Engineer: The target is a cold-shock protein from Actinomycetota, possibly just one domain of it: MQATVFSHAPDSPTVVVTDDGLRLQAQPHVFAASGLRFVRPGQRVSITVEDGVVTRLWIVGIGDGETIG

The starting design is an 89-residue minibinder: SKHLSEKQIESVIDNVSTFIKFARKYKGPPTAKQIADFQIGFFKDDLGFRPSQAQKDIINDYAKEMAKIRSESKLRRVIREAVLKILSQ

How does it sit?

Analyst: Every structure and outcome here is computed, not measured. The binder's first helix lays Phe22 against target Thr4, Phe6, Pro41 and Gly42, while its Asn15 and Phe19 hydrogen-bond to the target's backbone. On the second helix, Asp45 and Asp46 form salt bridges with target Arg40, and Phe42 and Leu47 rest on target Ile62.

Engineer: Call the running best design the template. In the first round, how would the binder mutations K7A/S11T change the interaction?

Analyst: They likely wouldn't change it, so the template stays. Ala7 gives up lysine's packing and its salt bridge to target Asp64. Thr11 keeps the hydrogen bond to target Val60's backbone, and binder Gln8 picks up target Gly61, perhaps compensating.

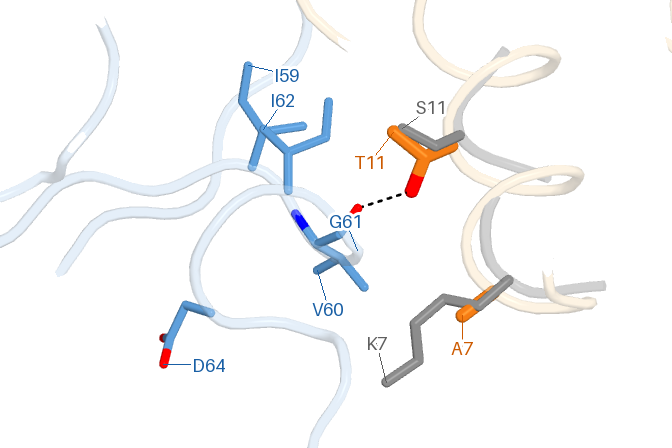
K7A/S11T near target Val60, Gly61 and Asp64, with old side chains gray, new ones orange and target residues blue. The close-ups each come from a single predicted structure, whose polar contacts are dashed; some don't hold up in repeat predictions, and the text doesn't count them.

Engineer: Is binding better after F19L/F42D, or not?

Analyst: Not. It's predicted to be far worse, with no reliable placement of the binder. Phe19 bonded to target Gly42 through its backbone, and Phe42 covered target Ile59 and Ile62. A carboxylate plausibly suits those hydrophobic residues poorly, though either mutation could be responsible.

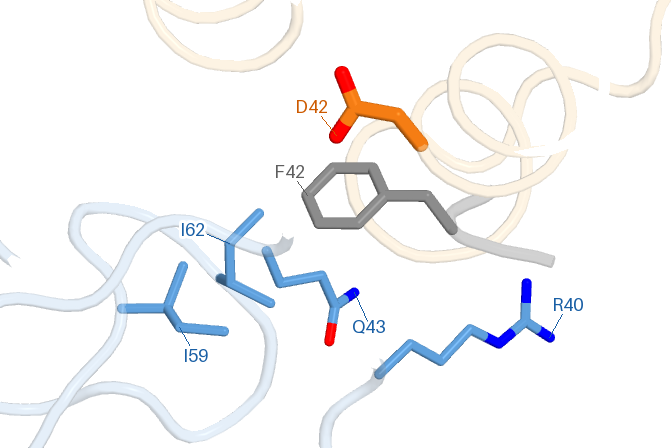
F42D beside target Arg40, Gln43, Ile59 and Ile62.

Engineer: Before I put T18S/G41K/G48D on the order sheet, does it hurt binding?

Analyst: No, it's predicted to help, and it becomes the template. Thr18 only packed against the target, whereas the smaller Ser18 hydrogen-bonds to target Thr4 and Gly42's backbone while still touching Arg44. Lys41 now leans on target Arg40, and Asp48, in a loop, makes no lasting contact. Elsewhere, binder Tyr26 gains target Val17, while Asp46 loses its bond to target Gln43. Serine's new bonds are an attractive explanation, but the mutations came together.

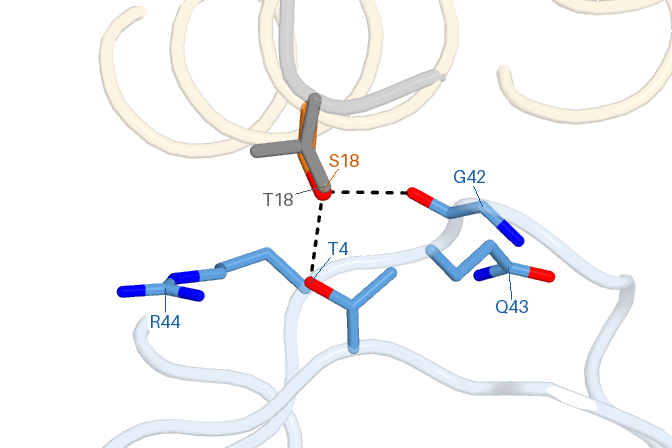
T18S among target Thr4, Gly42, Gln43 and Arg44.

Engineer: What's F22D/D46H/L47W likely to do to binding?

Analyst: Likely diminish it greatly; the complex can't be modelled with confidence. Asp22 replaces the ring covering target Phe6 and Pro41 with a charge, His46 removes the acid paired with target Arg40, and Trp47 adds bulk where leucine met target Ile62. I can't apportion the blame.

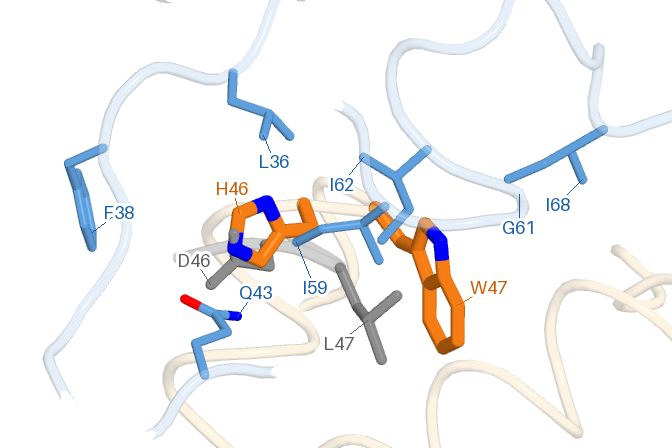
D46H/L47W near target Phe38, Gln43, Ile59 and Ile62.

Engineer: Does F22H/D46T lose or gain affinity relative to the template?

Analyst: It loses predicted affinity. His22 touches the same target residues as phenylalanine, but its more polar ring may suit them less. Thr46 trades the salt bridge with target Arg40 for packing on Ile62. The binder's Lys7 also loses target Asp64, and its Tyr26 loses Val17.

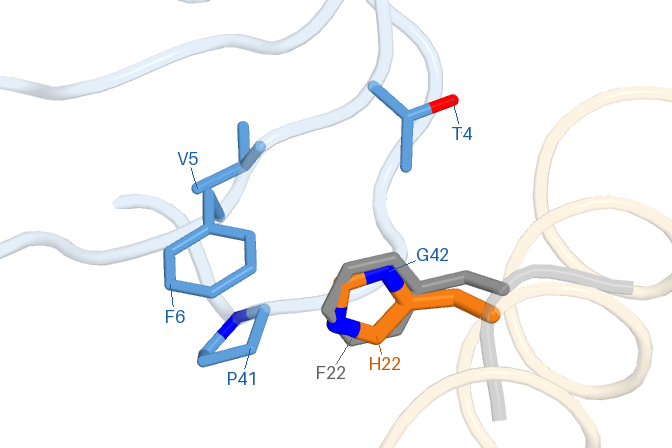
F22H against target Thr4, Phe6, Pro41 and Gly42.

Engineer: How would F19N/F22I change the interaction?

Analyst: It should weaken it sharply, and no dependable binding position emerges. Both of these first-helix rings lay against target Gly42. Glycine has no side chain, so flat rings can approach closely, a fit that polar asparagine and branched isoleucine may not reproduce.

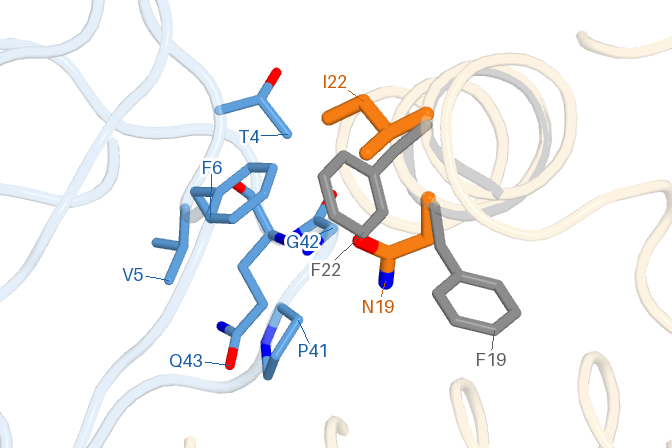
F19N/F22I laid onto the earlier design's pose, near target Phe6, Pro41 and Gly42.

Engineer: Is binding better after D46H/E65K?

Analyst: Better, yes, by prediction, and this is the new template. His46 gives up the salt bridge with target Arg40, but hydrogen-bonds to target Gln43 and Phe38's backbone and packs against Ile59 and Ile62. A ring with polar nitrogens seems suited to that mixed surface. Lys65, on the third helix, has no persistent target contact, though an indirect effect remains possible. Binder Ser11 gains target Ile62, while Lys7 loses its salt bridge. The earlier setback with His46 therefore probably came from its companions.

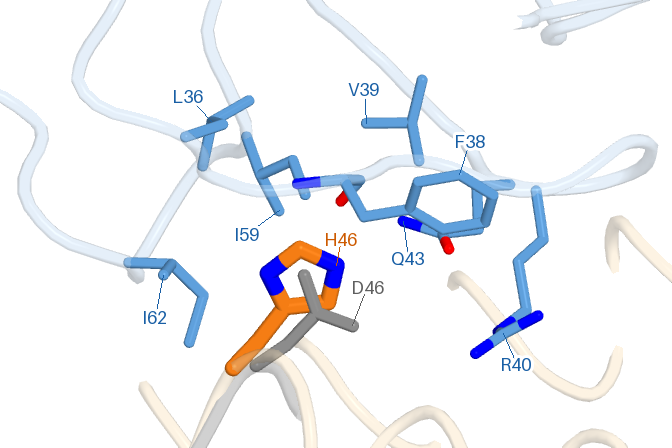
D46H among target Phe38, Arg40, Gln43, Ile59 and Ile62.

Engineer: Before I order K7L/S18Q/F22V, does it hurt binding?

Analyst: Yes, predicted binding suffers badly, and the docking becomes uncertain. Lys7 only grazed target Gly61, so I suspect the other positions. Glutamine may be too long for serine's bonds to target Thr4 and Gly42, and valine too short to span Phe22's patch.

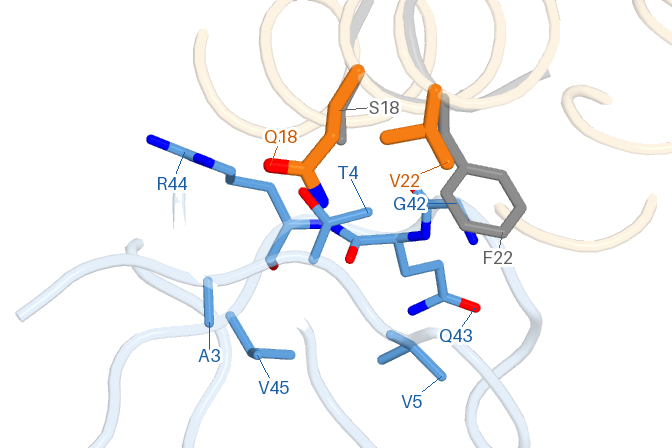
S18Q/F22V laid onto the earlier design's pose, near target Thr4, Gly42 and Arg44.

Engineer: What's S18I/K25R likely to do?

Analyst: Likely cut binding substantially. Ile18 packs on target Thr4 and Arg44 but has no hydroxyl for serine's hydrogen bonds. Arg25 loses lysine's faint touch on target Asp19. Lys7 regains its salt bridge, but binder Phe22 loses target Pro41, Tyr26 loses Phe6, and His46 loses its bond to Phe38. That suggests the bulkier residue at 18 shifts the helix.

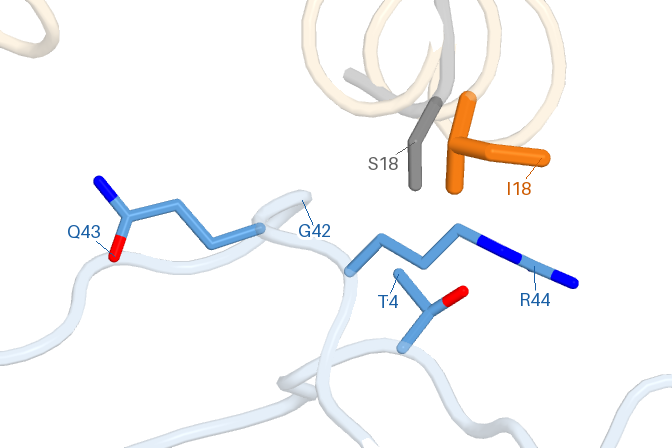
S18I beside target Thr4, Gly42 and Arg44.

Engineer: Does N15Q/Y26L lose or gain affinity?

Analyst: It's expected to lose a great deal, with no convincing complex. Asn15 bonded to target Arg44's backbone, and glutamine's extra carbon could misplace the amide. Tyr26 covered target Phe6 and Val17, which leucine may not reach as well.

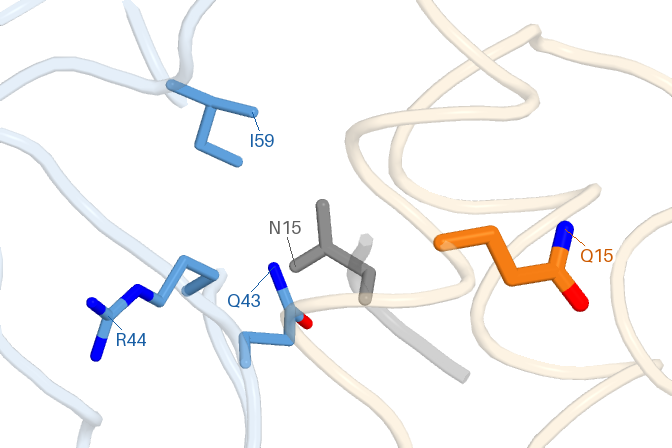
N15Q laid onto the earlier design's pose, near target Gln43, Arg44 and Ile59.

Engineer: How would F22L/Y26N change the interaction?

Analyst: It would weaken it greatly in the model, leaving the binder's position unresolved. Both original rings pressed on target Phe6. Leucine stays hydrophobic but isn't flat, and asparagine is short and polar, so that aromatic patch probably loses its cover.

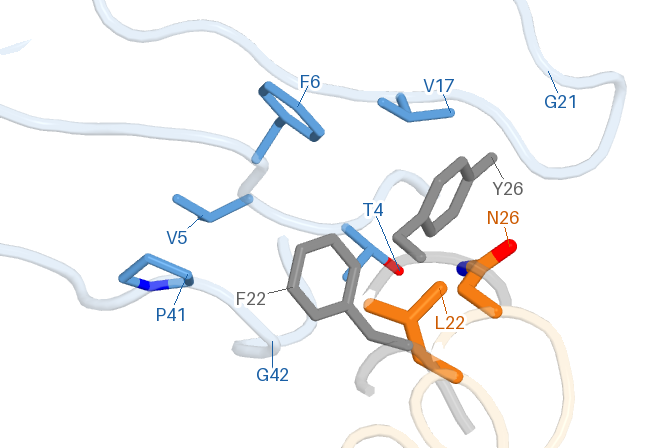
F22L/Y26N near target Phe6, Val17, Pro41 and Gly42.

Engineer: Is binding better after F19Q/Y26K/L47H?

Analyst: No, the prediction is much worse, without a trustworthy arrangement. Phe19 lay on target Gly42, Tyr26 on Phe6 and Val17, and Leu47 on Ile62. Making them all more polar plausibly weakens the packing of both helices at once.

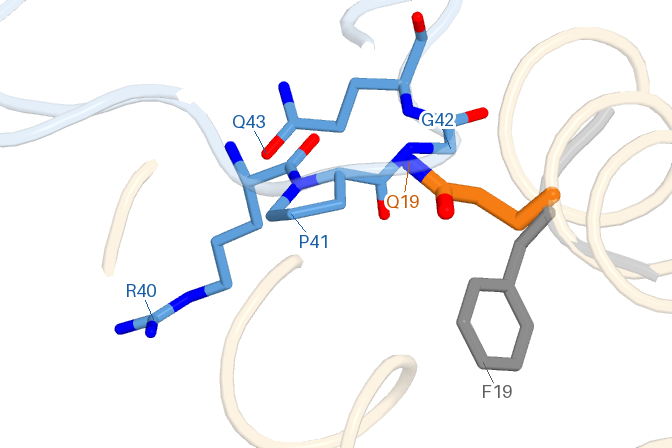
F19Q laid onto the earlier design's pose, near target Pro41, Gly42 and Gln43.

Engineer: Before K7Y/F19Y/F42I goes on the order sheet, does it hurt?

Analyst: Yes, computed binding suffers severely, and the binder finds no clear seat. Lys7 was marginal at target Gly61. Tyr19 adds a hydroxyl to the ring by target Gly42, and Ile42 removes the ring that in this template rests on target Gln43. These changes look mild, and the old contacts don't identify a culprit.

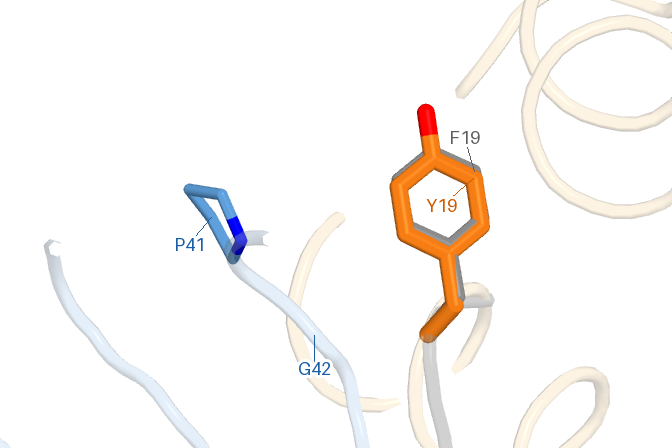
F19Y laid onto the earlier design's pose, beside target Pro41 and Gly42.

Engineer: What's K7H/F19H/Y26W likely to do to binding?

Analyst: Likely diminish it a lot. His7 merely brushes target Val60 and Gly61. His19 keeps the backbone bond to target Gly42 but loses the packing there, as does binder Phe38. Trp26 holds target Phe6 but not Val17. Keeping rings at 19 and 26 apparently isn't enough; their shape and polarity may matter too.

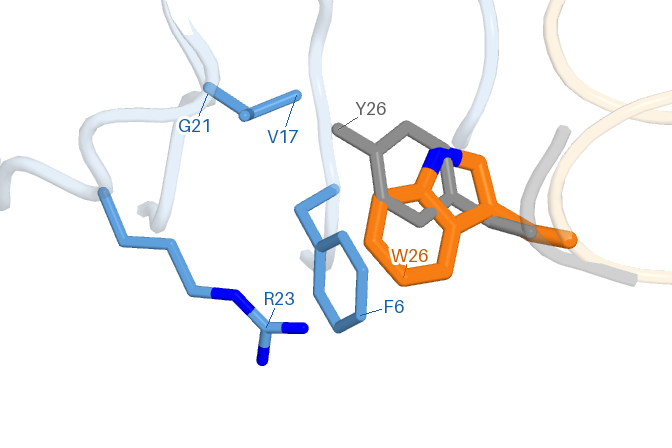
Y26W near target Phe6, Val17, Gly21 and Arg23.

Engineer: Does F22D/F38A/K41R lose or gain affinity?

Analyst: It's predicted to lose heavily, with no credible bound pose. Asp22 again puts a charge on a largely nonpolar patch, Ala38 removes the ring against target Gly42 and Gln43, and Arg41 keeps a positive charge beside target Arg40. The lost rings are my main suspects.

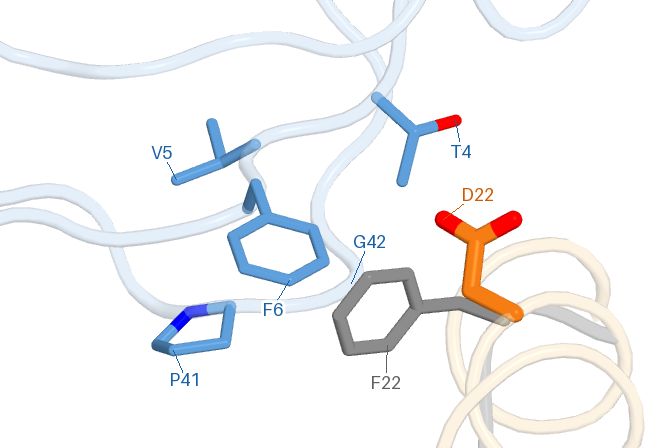
F22D laid onto the earlier design's pose, near target Thr4, Phe6, Pro41 and Gly42.

Engineer: How would S11A/F43M change the interaction?

Analyst: It would strengthen it greatly, according to the prediction, so it becomes the template. Ala11 drops serine's hydrogen bond to target Val60's backbone and keeps the packing on Ile62. Neither phenylalanine nor methionine at binder position 43 holds a target contact. The contacts don't explain this gain; alanine's preference for helices or repacking within the binder might.

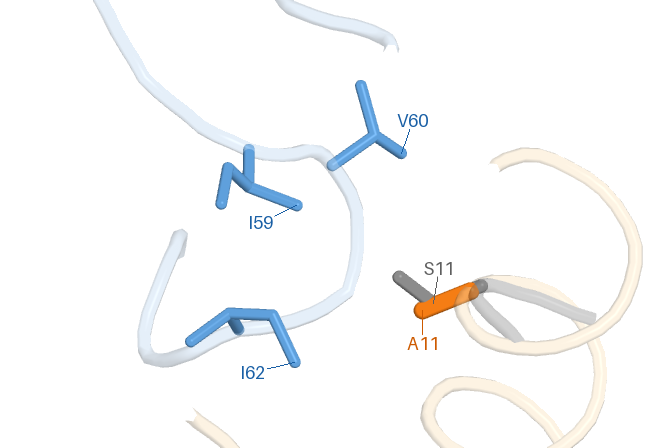
S11A beside target Ile59, Val60 and Ile62.

Engineer: Which design comes out best overall?

Analyst: That one, carrying S11A/T18S/G41K/F43M/D46H/G48D/E65K. It has a confidently modelled interface and far better predicted binding than the start: SKHLSEKQIEAVIDNVSSFIKFARKYKGPPTAKQIADFQIKFMKDHLDFRPSQAQKDIINDYAKKMAKIRSESKLRRVIREAVLKILSQ

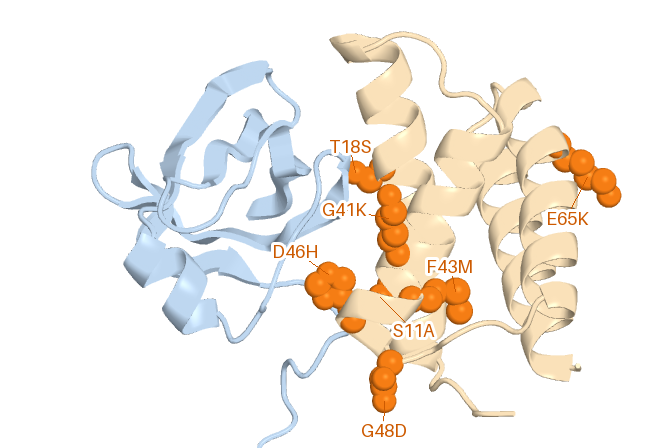
The whole final complex, with the target pale blue, the binder pale orange and side chains that differ from the start as orange spheres.

Engineer: What does this target want from a binder?

Analyst: The predictions favor aromatic cover over the target's Phe6, Val17 and Pro41 to Gln43, supplied by binder Phe19, Phe22, Tyr26, Phe38 and Phe42. They favor short polar side chains where the target exposes backbone: binder Asn15 at Arg44, and Ser18 at Gly42. Around target Ile59 and Ile62, they favor nonpolar packing from binder Ala11 and Leu47, alongside His46, which can both pack and hydrogen-bond. Binder Asp45 supplies the acid for target Arg40, while the salt bridges from positions 7 and 46 appear dispensable.

They argue against replacing those aromatic rings, enlarging position 18, or putting charges on the hydrophobic patches. Every round combined mutations, so these preferences are inferences from groups of changes, and whether any design really binds is unknown.